Side-chain requirements of a minibinder against Algimonas MraZ

A phenylalanine projected from a helix of the transcriptional regulator MraZ from Algimonas, and both helices of a 67-residue minibinder were modelled against it.

Target sequence: MFLSTSTNTIDAKGRTSVPSAFRDTVGDDAAIFVWPSMRGEFLEGGGKALMESIQCEIFDRVSDGSLSPEQAEAQQVMLLGEARRLGYDKTGRFVLPEAFRDHAALTDAATFVGLGNRFQIWNPAAHENRKAEMRERVKNTPLVMGIVRPS

Starting binder: SAKEYYEMHQRVYAMMVAKVKKRFGPDTKEAKKRIKRLRKQYLWMSKWLKKQIKKEEAEEAEEEENN

All structures and effects came from computational prediction, and none was confirmed by experiment. Each variant carried substitutions in the binder and was compared with the template, the best design up to that point.

1. R37F and Q41K altered the binder's second helix, where Arg37 hydrogen-bonded to the backbone of target Ser63, and Gln41 touched target Phe59, Val62 and Ala72 and bonded to Gln76. Here the pair sharply lowered predicted binding. No reliable pose emerged, perhaps because phenylalanine could not donate arginine's hydrogen bond, although the lysine may have contributed.

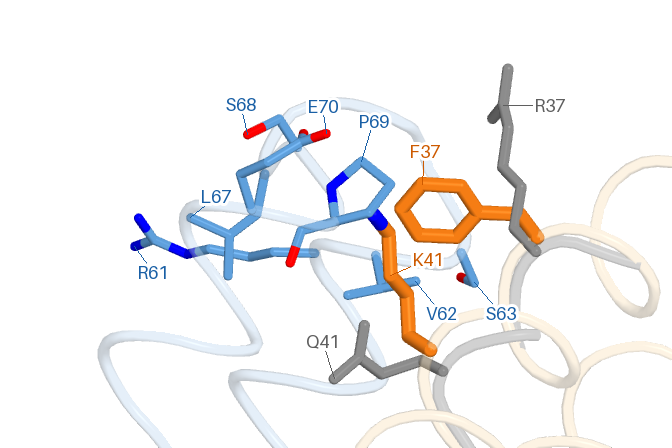
R37F and Q41K overlaid on the template's pose near target Val62, Ser63 and Pro69, with old side chains gray, new ones orange and target residues blue. Each close-up shows one of several predicted models, with close polar atoms joined by dashes; the text follows the consensus of the predictions, so the two can differ.

2. R34K replaced an arginine lying against target Ser63 and Asp64, and M45F a methionine against target Gln76 and Leu80. Following these substitutions, predicted binding was essentially unaltered, and the template stayed. Lys34 kept only Ser63 while Phe45 kept both partners, suggesting that retained charge and hydrophobicity sufficed.

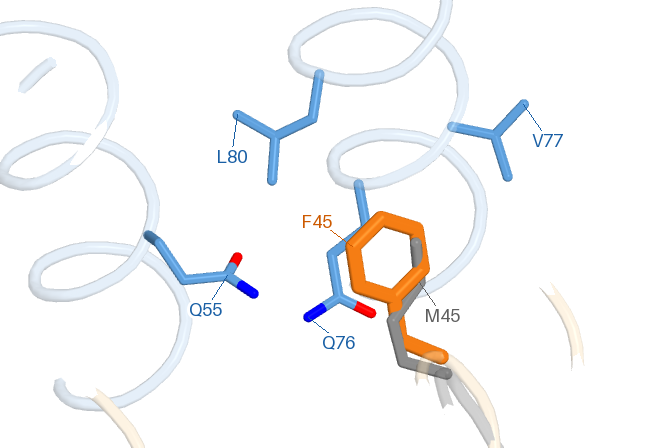
M45F beside target Gln76 and Leu80.

3. H9F, V12A and R37K changed the binder's His9, on target Phe59; Val12, on target Gln55, Cys56 and Phe59; and Arg37. Given these substitutions, the variant was expected to fall far short of the template. Phe9 added target Gln55 and Gln76, and Ala12 kept valine's partners, but Lys37 lost Val62 and the backbone hydrogen bond. That loss, or alanine's smaller bulk, was a plausible cause.

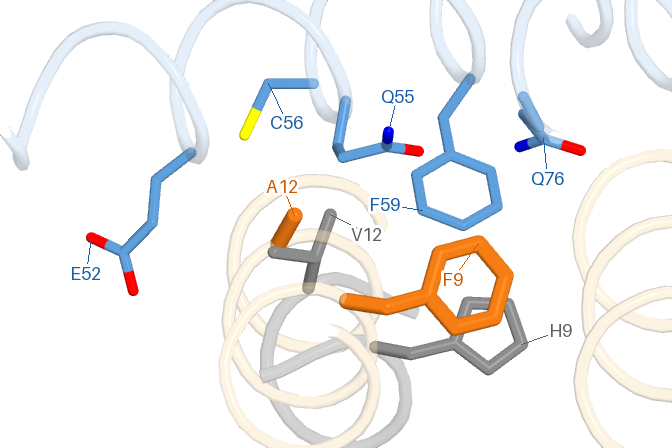
V12A and H9F near target Gln55, Cys56, Phe59 and Gln76.

4. R37K, at the contact with target Val62 and Ser63, was next paired with L49E, at a leucine that only grazed target Leu80. With both, the binder was predicted to hold the target much less firmly. Its placement was uncertain. Lysine kept the charge but lacked the guanidinium group's reach and bonding geometry; a carboxylate near Leu80 may also have been costly.

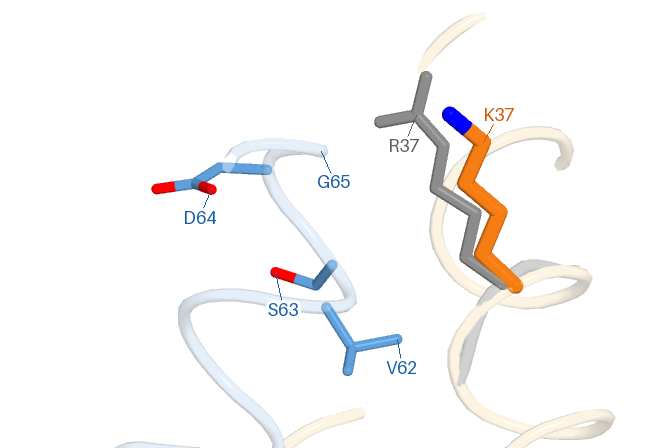
R37K overlaid on the template's pose near target Val62 and Ser63.

5. M8E replaced a methionine resting on target Glu52 and Gln55, and Q41L the glutamine bonded to target Gln76. The predicted binding outcome, relative to the template, was a loss. Glu8 lay close to the like-charged Glu52, while Leu41 added target Glu73 but gave up the hydrogen bond. Repulsion probably contributed, and a new salt bridge from binder Lys40 to target Glu70 did not compensate.

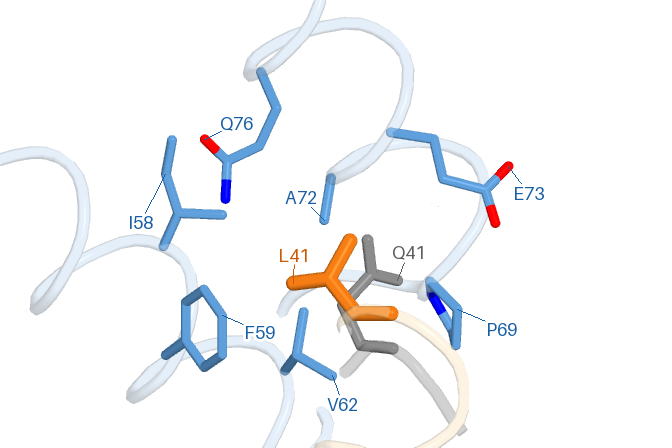
Q41L among target Phe59, Val62, Ala72, Glu73 and Gln76.

6. M16E, R34K and L38P altered the binder's Met16, on target Phe59 and Asp60; Arg34, on target Ser63 and Asp64; and Leu38, on Phe59 and Ser63. Here the substitutions kept predicted binding about steady, and the template remained. Pro38 added target Val62, and binder Val17 and Val20 reached Phe59 as His9 and Val12 left it. This repacking may have offset both Glu16's proximity to Asp60 and proline's usual cost in a helix.

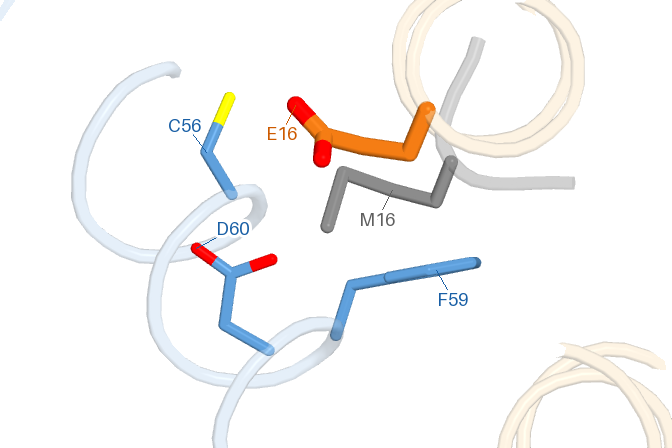
M16E near target Cys56, Phe59 and Asp60.

7. V12A shortened the valine lying on target Gln55, Cys56 and Phe59, and R37H replaced the arginine bonded to the target backbone. Following these substitutions, predicted binding was greatly reduced, and no dependable pose was found. Every variant altering Arg37 had fared very poorly, which implicated it, although it was never changed alone.

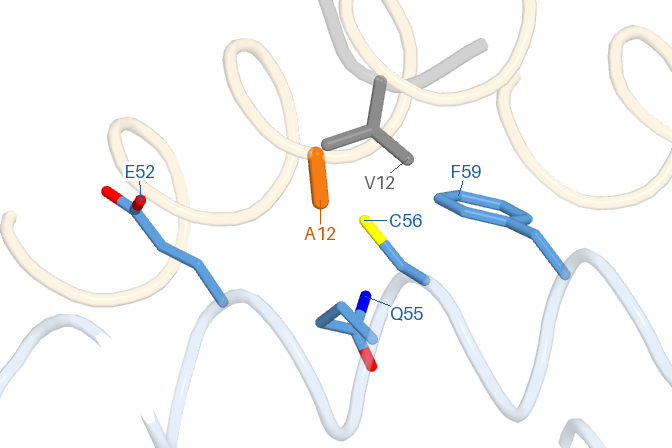
V12A near target Gln55, Cys56 and Phe59.

8. R34V and L38R changed the binder residues flanking target Ser63, and M45F the methionine on target Gln76 and Leu80. Given all three, the variant was expected to bind far more weakly than the template. The complex could not be modelled with confidence. Because M45F had been tolerated in variant 2, suspicion fell on the lost charge at position 34 or the long, charged arginine introduced by target Phe59.

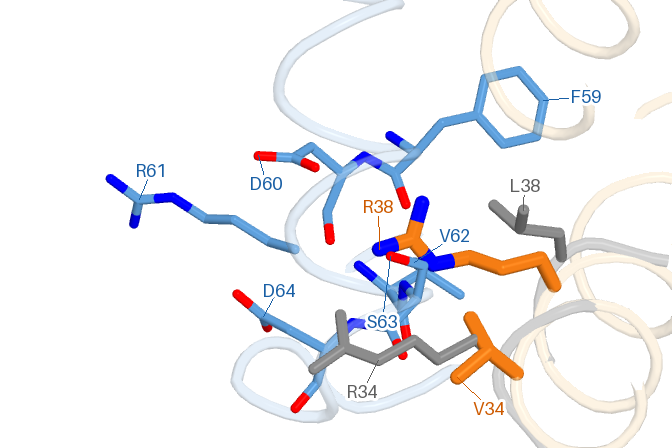
L38R and R34V overlaid on the template's pose near target Phe59, Ser63 and Asp64.

9. M8F, Y42M and L49I replaced binder residues that met target Glu52 and Gln55, lay on Phe59, and grazed Leu80, respectively. With these, the binder held the target less firmly in the prediction. Phe8 kept its partners and Ile49 settled on Leu80, but Met42 scarcely reached Phe59. Lost aromatic packing was one likely cause; binder Trp44 and Met45 also left target Val77 and Leu80, respectively.

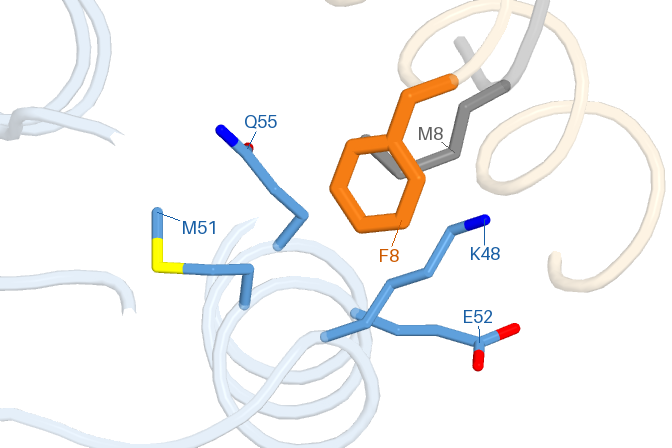
M8F near target Glu52 and Gln55.

10. R11K changed the arginine in a salt bridge with target Glu52, and L38F the leucine against target Phe59 and Ser63. The computed binding outcome, against the template, was a large loss. Without a trustworthy pose the cause remained open: the ring may have crowded Phe59, or lysine may have bridged less well.

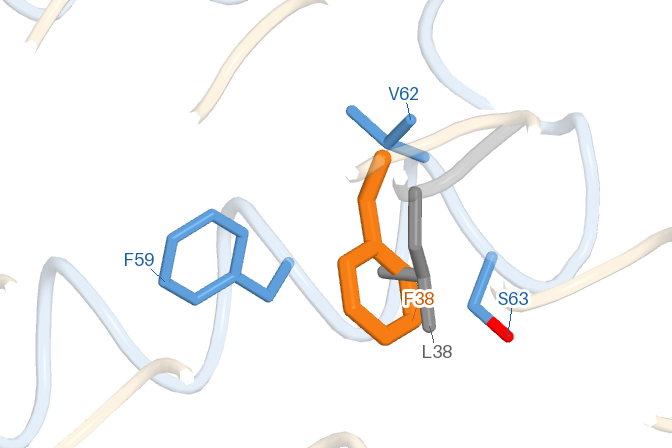
L38F near target Phe59, Val62 and Ser63.

11. Y5M and H9Y altered the first helix, where Tyr5 touched target Leu80 and His9 touched target Phe59. Here the pair raised predicted binding, and the variant became the template. Met5 reached target Phe33, Ala83 and Arg84, while Tyr9 lay against Phe59, Gln76 and Leu80 and hydrogen-bonded to Gln76. Methionine's flexibility and tyrosine's hydroxyl, absent from the phenylalanine of variant 3, may both have helped.

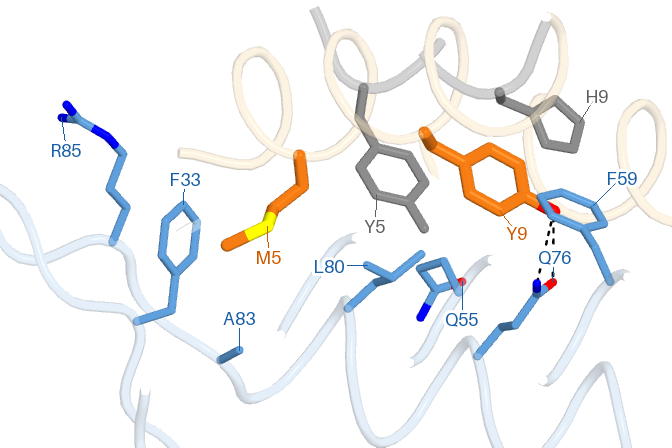
Y5M and H9Y near target Phe33, Phe59, Gln76, Leu80 and Ala83.

12. R34S and L38D placed small polar side chains where arginine had touched target Ser63 and Asp64, and leucine Phe59 and Ser63. Following these substitutions, modelled binding was reduced. Asp38 hydrogen-bonded to Ser63, but Ser34 hardly reached the target and binder Tyr9 lost its hold on Gln76. The new bond apparently did not repay those losses or the cost of a charge against Phe59.

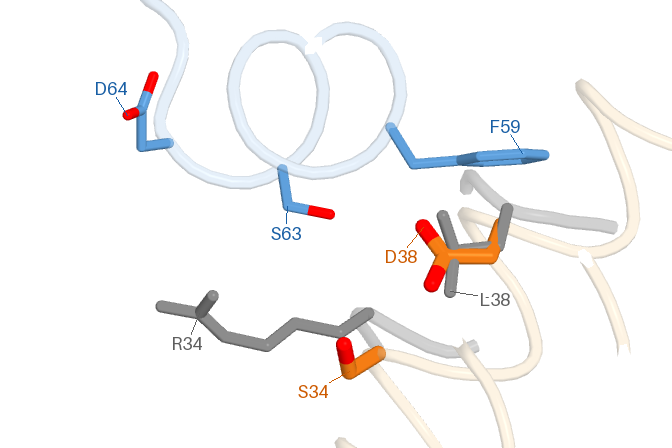
L38D and R34S near target Phe59, Ser63 and Asp64.

13. M16F, K19I and L38I changed the binder's Met16, on target Cys56, Phe59 and Asp60; Lys19, in a salt bridge with Asp60; and Leu38, on Phe59 and Ser63. Given these, the variant was expected to fall well below the template. No credible pose resulted. Isoleucine could not keep the salt bridge, and the altered shapes around Phe59 may have fitted poorly.

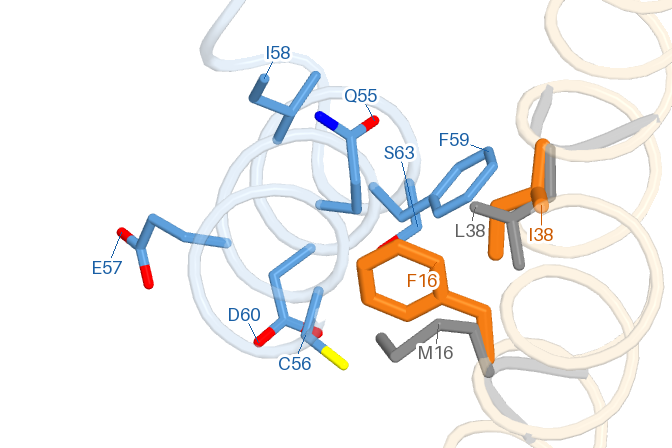
M16F and L38I overlaid on the template's pose near target Phe59, Asp60 and Ser63.

14. S1M, Q41Y and W44L replaced a terminal serine with no stable contact, a glutamine on target Val62, Ala72 and Gln76, and a tryptophan on target Glu73 and Val77. With these, the binder was predicted to hold the target more firmly, and the variant became the template. Met1 covered target Phe33 and Ala83 through Arg85. Tyr41 lay among target Ile58, Phe59, Val62, Pro69, Ala72 and Glu73, and Leu44 met Pro69, Glu70 and Glu73. Binder Glu4 also formed a salt bridge with target Lys48. Broader nonpolar packing probably outweighed glutamine's lost hydrogen bond, though no substitution could be credited alone.

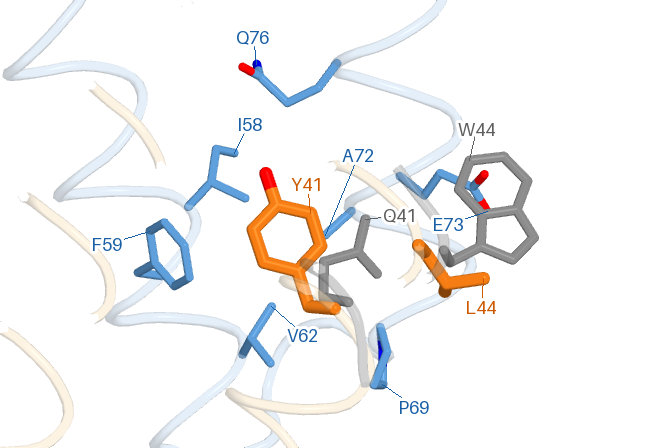
Q41Y and W44L among target Ile58, Phe59, Val62, Pro69 and Glu73.

15. M1Y and M5F put rings in place of the methionines sharing target Phe33, of which Met5 also touched Met51 and Leu80. The predicted binding outcome, relative to the template, was a large loss. Tyr1 retained only target Arg85, and Phe5 lay on Gln55 and Leu80. Neither reached Phe33, suggesting that rigid rings suited this patch less well than flexible chains.

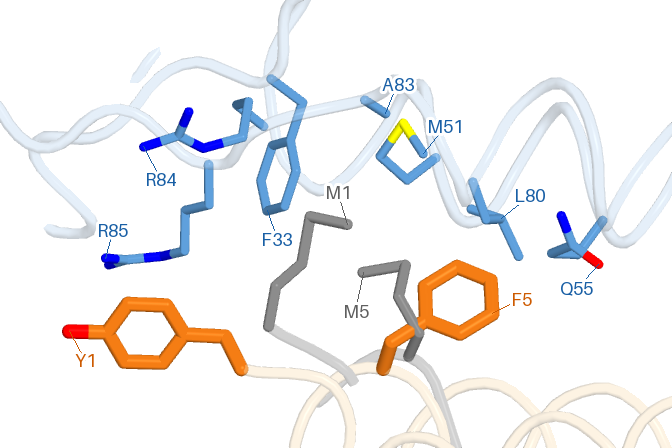
M1Y and M5F near target Phe33, Gln55, Leu80 and Arg85.

16. M1R, M8I and L49P changed the binder's Met1, on the target's Phe33 patch; Met8, on target Met51, Glu52 and Gln55; and Leu49, at the edge of Leu80. Here the substitutions steeply lowered predicted binding. Arg1 and Pro49 made no lasting contact, Ile8 touched Phe33 and Glu52, and binder Glu4 lost its bridge to Lys48. Target Arg84 and Arg85 may have repelled Arg1, and proline may have disturbed the helix.

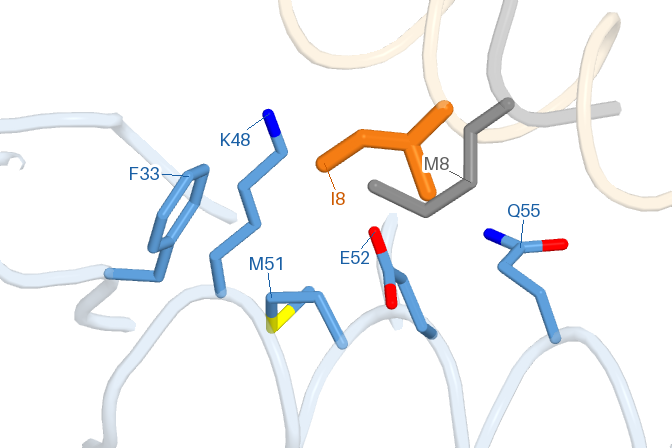
M8I near target Phe33, Met51, Glu52 and Gln55.

17. M5R and L44Q replaced the methionine on target Phe33, Met51 and Leu80 and the leucine on target Pro69, Glu70 and Glu73. Following these substitutions, predicted binding was greatly reduced. Arg5 hydrogen-bonded to the Leu80 backbone and Gln44 to Glu70, but both lost packing, and binder Met1 left Phe33, Arg84 and Arg85. The polar bonds seemed a poor exchange for nonpolar burial.

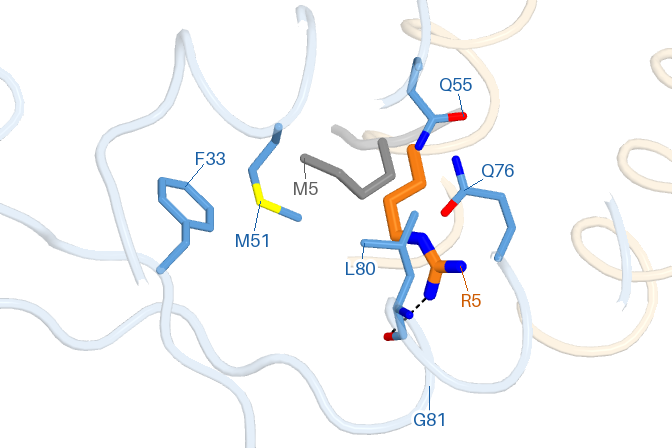
M5R near target Phe33, Met51 and Leu80.

The best design was variant 14, which carried S1M, Y5M, H9Y, Q41Y and W44L. Its interface was modelled with confidence, and its predicted binding far exceeded that of the starting binder.

Final binder: MAKEMYEMYQRVYAMMVAKVKKRFGPDTKEAKKRIKRLRKYYLLMSKWLKKQIKKEEAEEAEEEENN

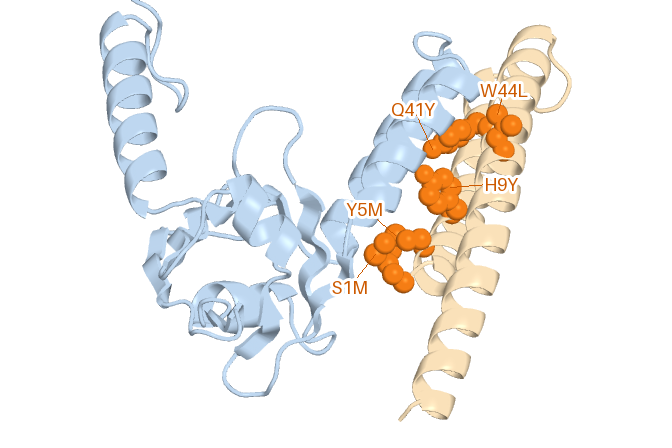
The final complex, with the target pale blue, the binder pale orange and side chains that differ from the start as orange spheres.

Although substitutions were only tested in combination, the predictions favored enclosing target Phe59 with the binder's Tyr9, Val12, Met16, Leu38, Tyr41 and Tyr42. Tyrosine appeared to suit position 9 by bonding to target Gln76, and position 41 by filling the space between Ile58 and Glu73. Flexible methionines were favored at positions 1 and 5 over target Phe33 and at position 8 by Met51, with leucine at 44 against Pro69 and hydrophobic residues at 45 and 48 along the helix bearing Leu80.

Around this core, the predictions favored arginine at position 37 to bond to the target backbone at Val62 and Ser63, a long basic residue at 34, and salt bridges from binder Glu4, Arg11 and Lys19 to target Lys48, Glu52 and Asp60. They argued against replacing Arg37, shrinking Val12, placing rings or positive charges at positions 1 and 5, setting an acid at position 8, or putting bulky or charged side chains at position 38.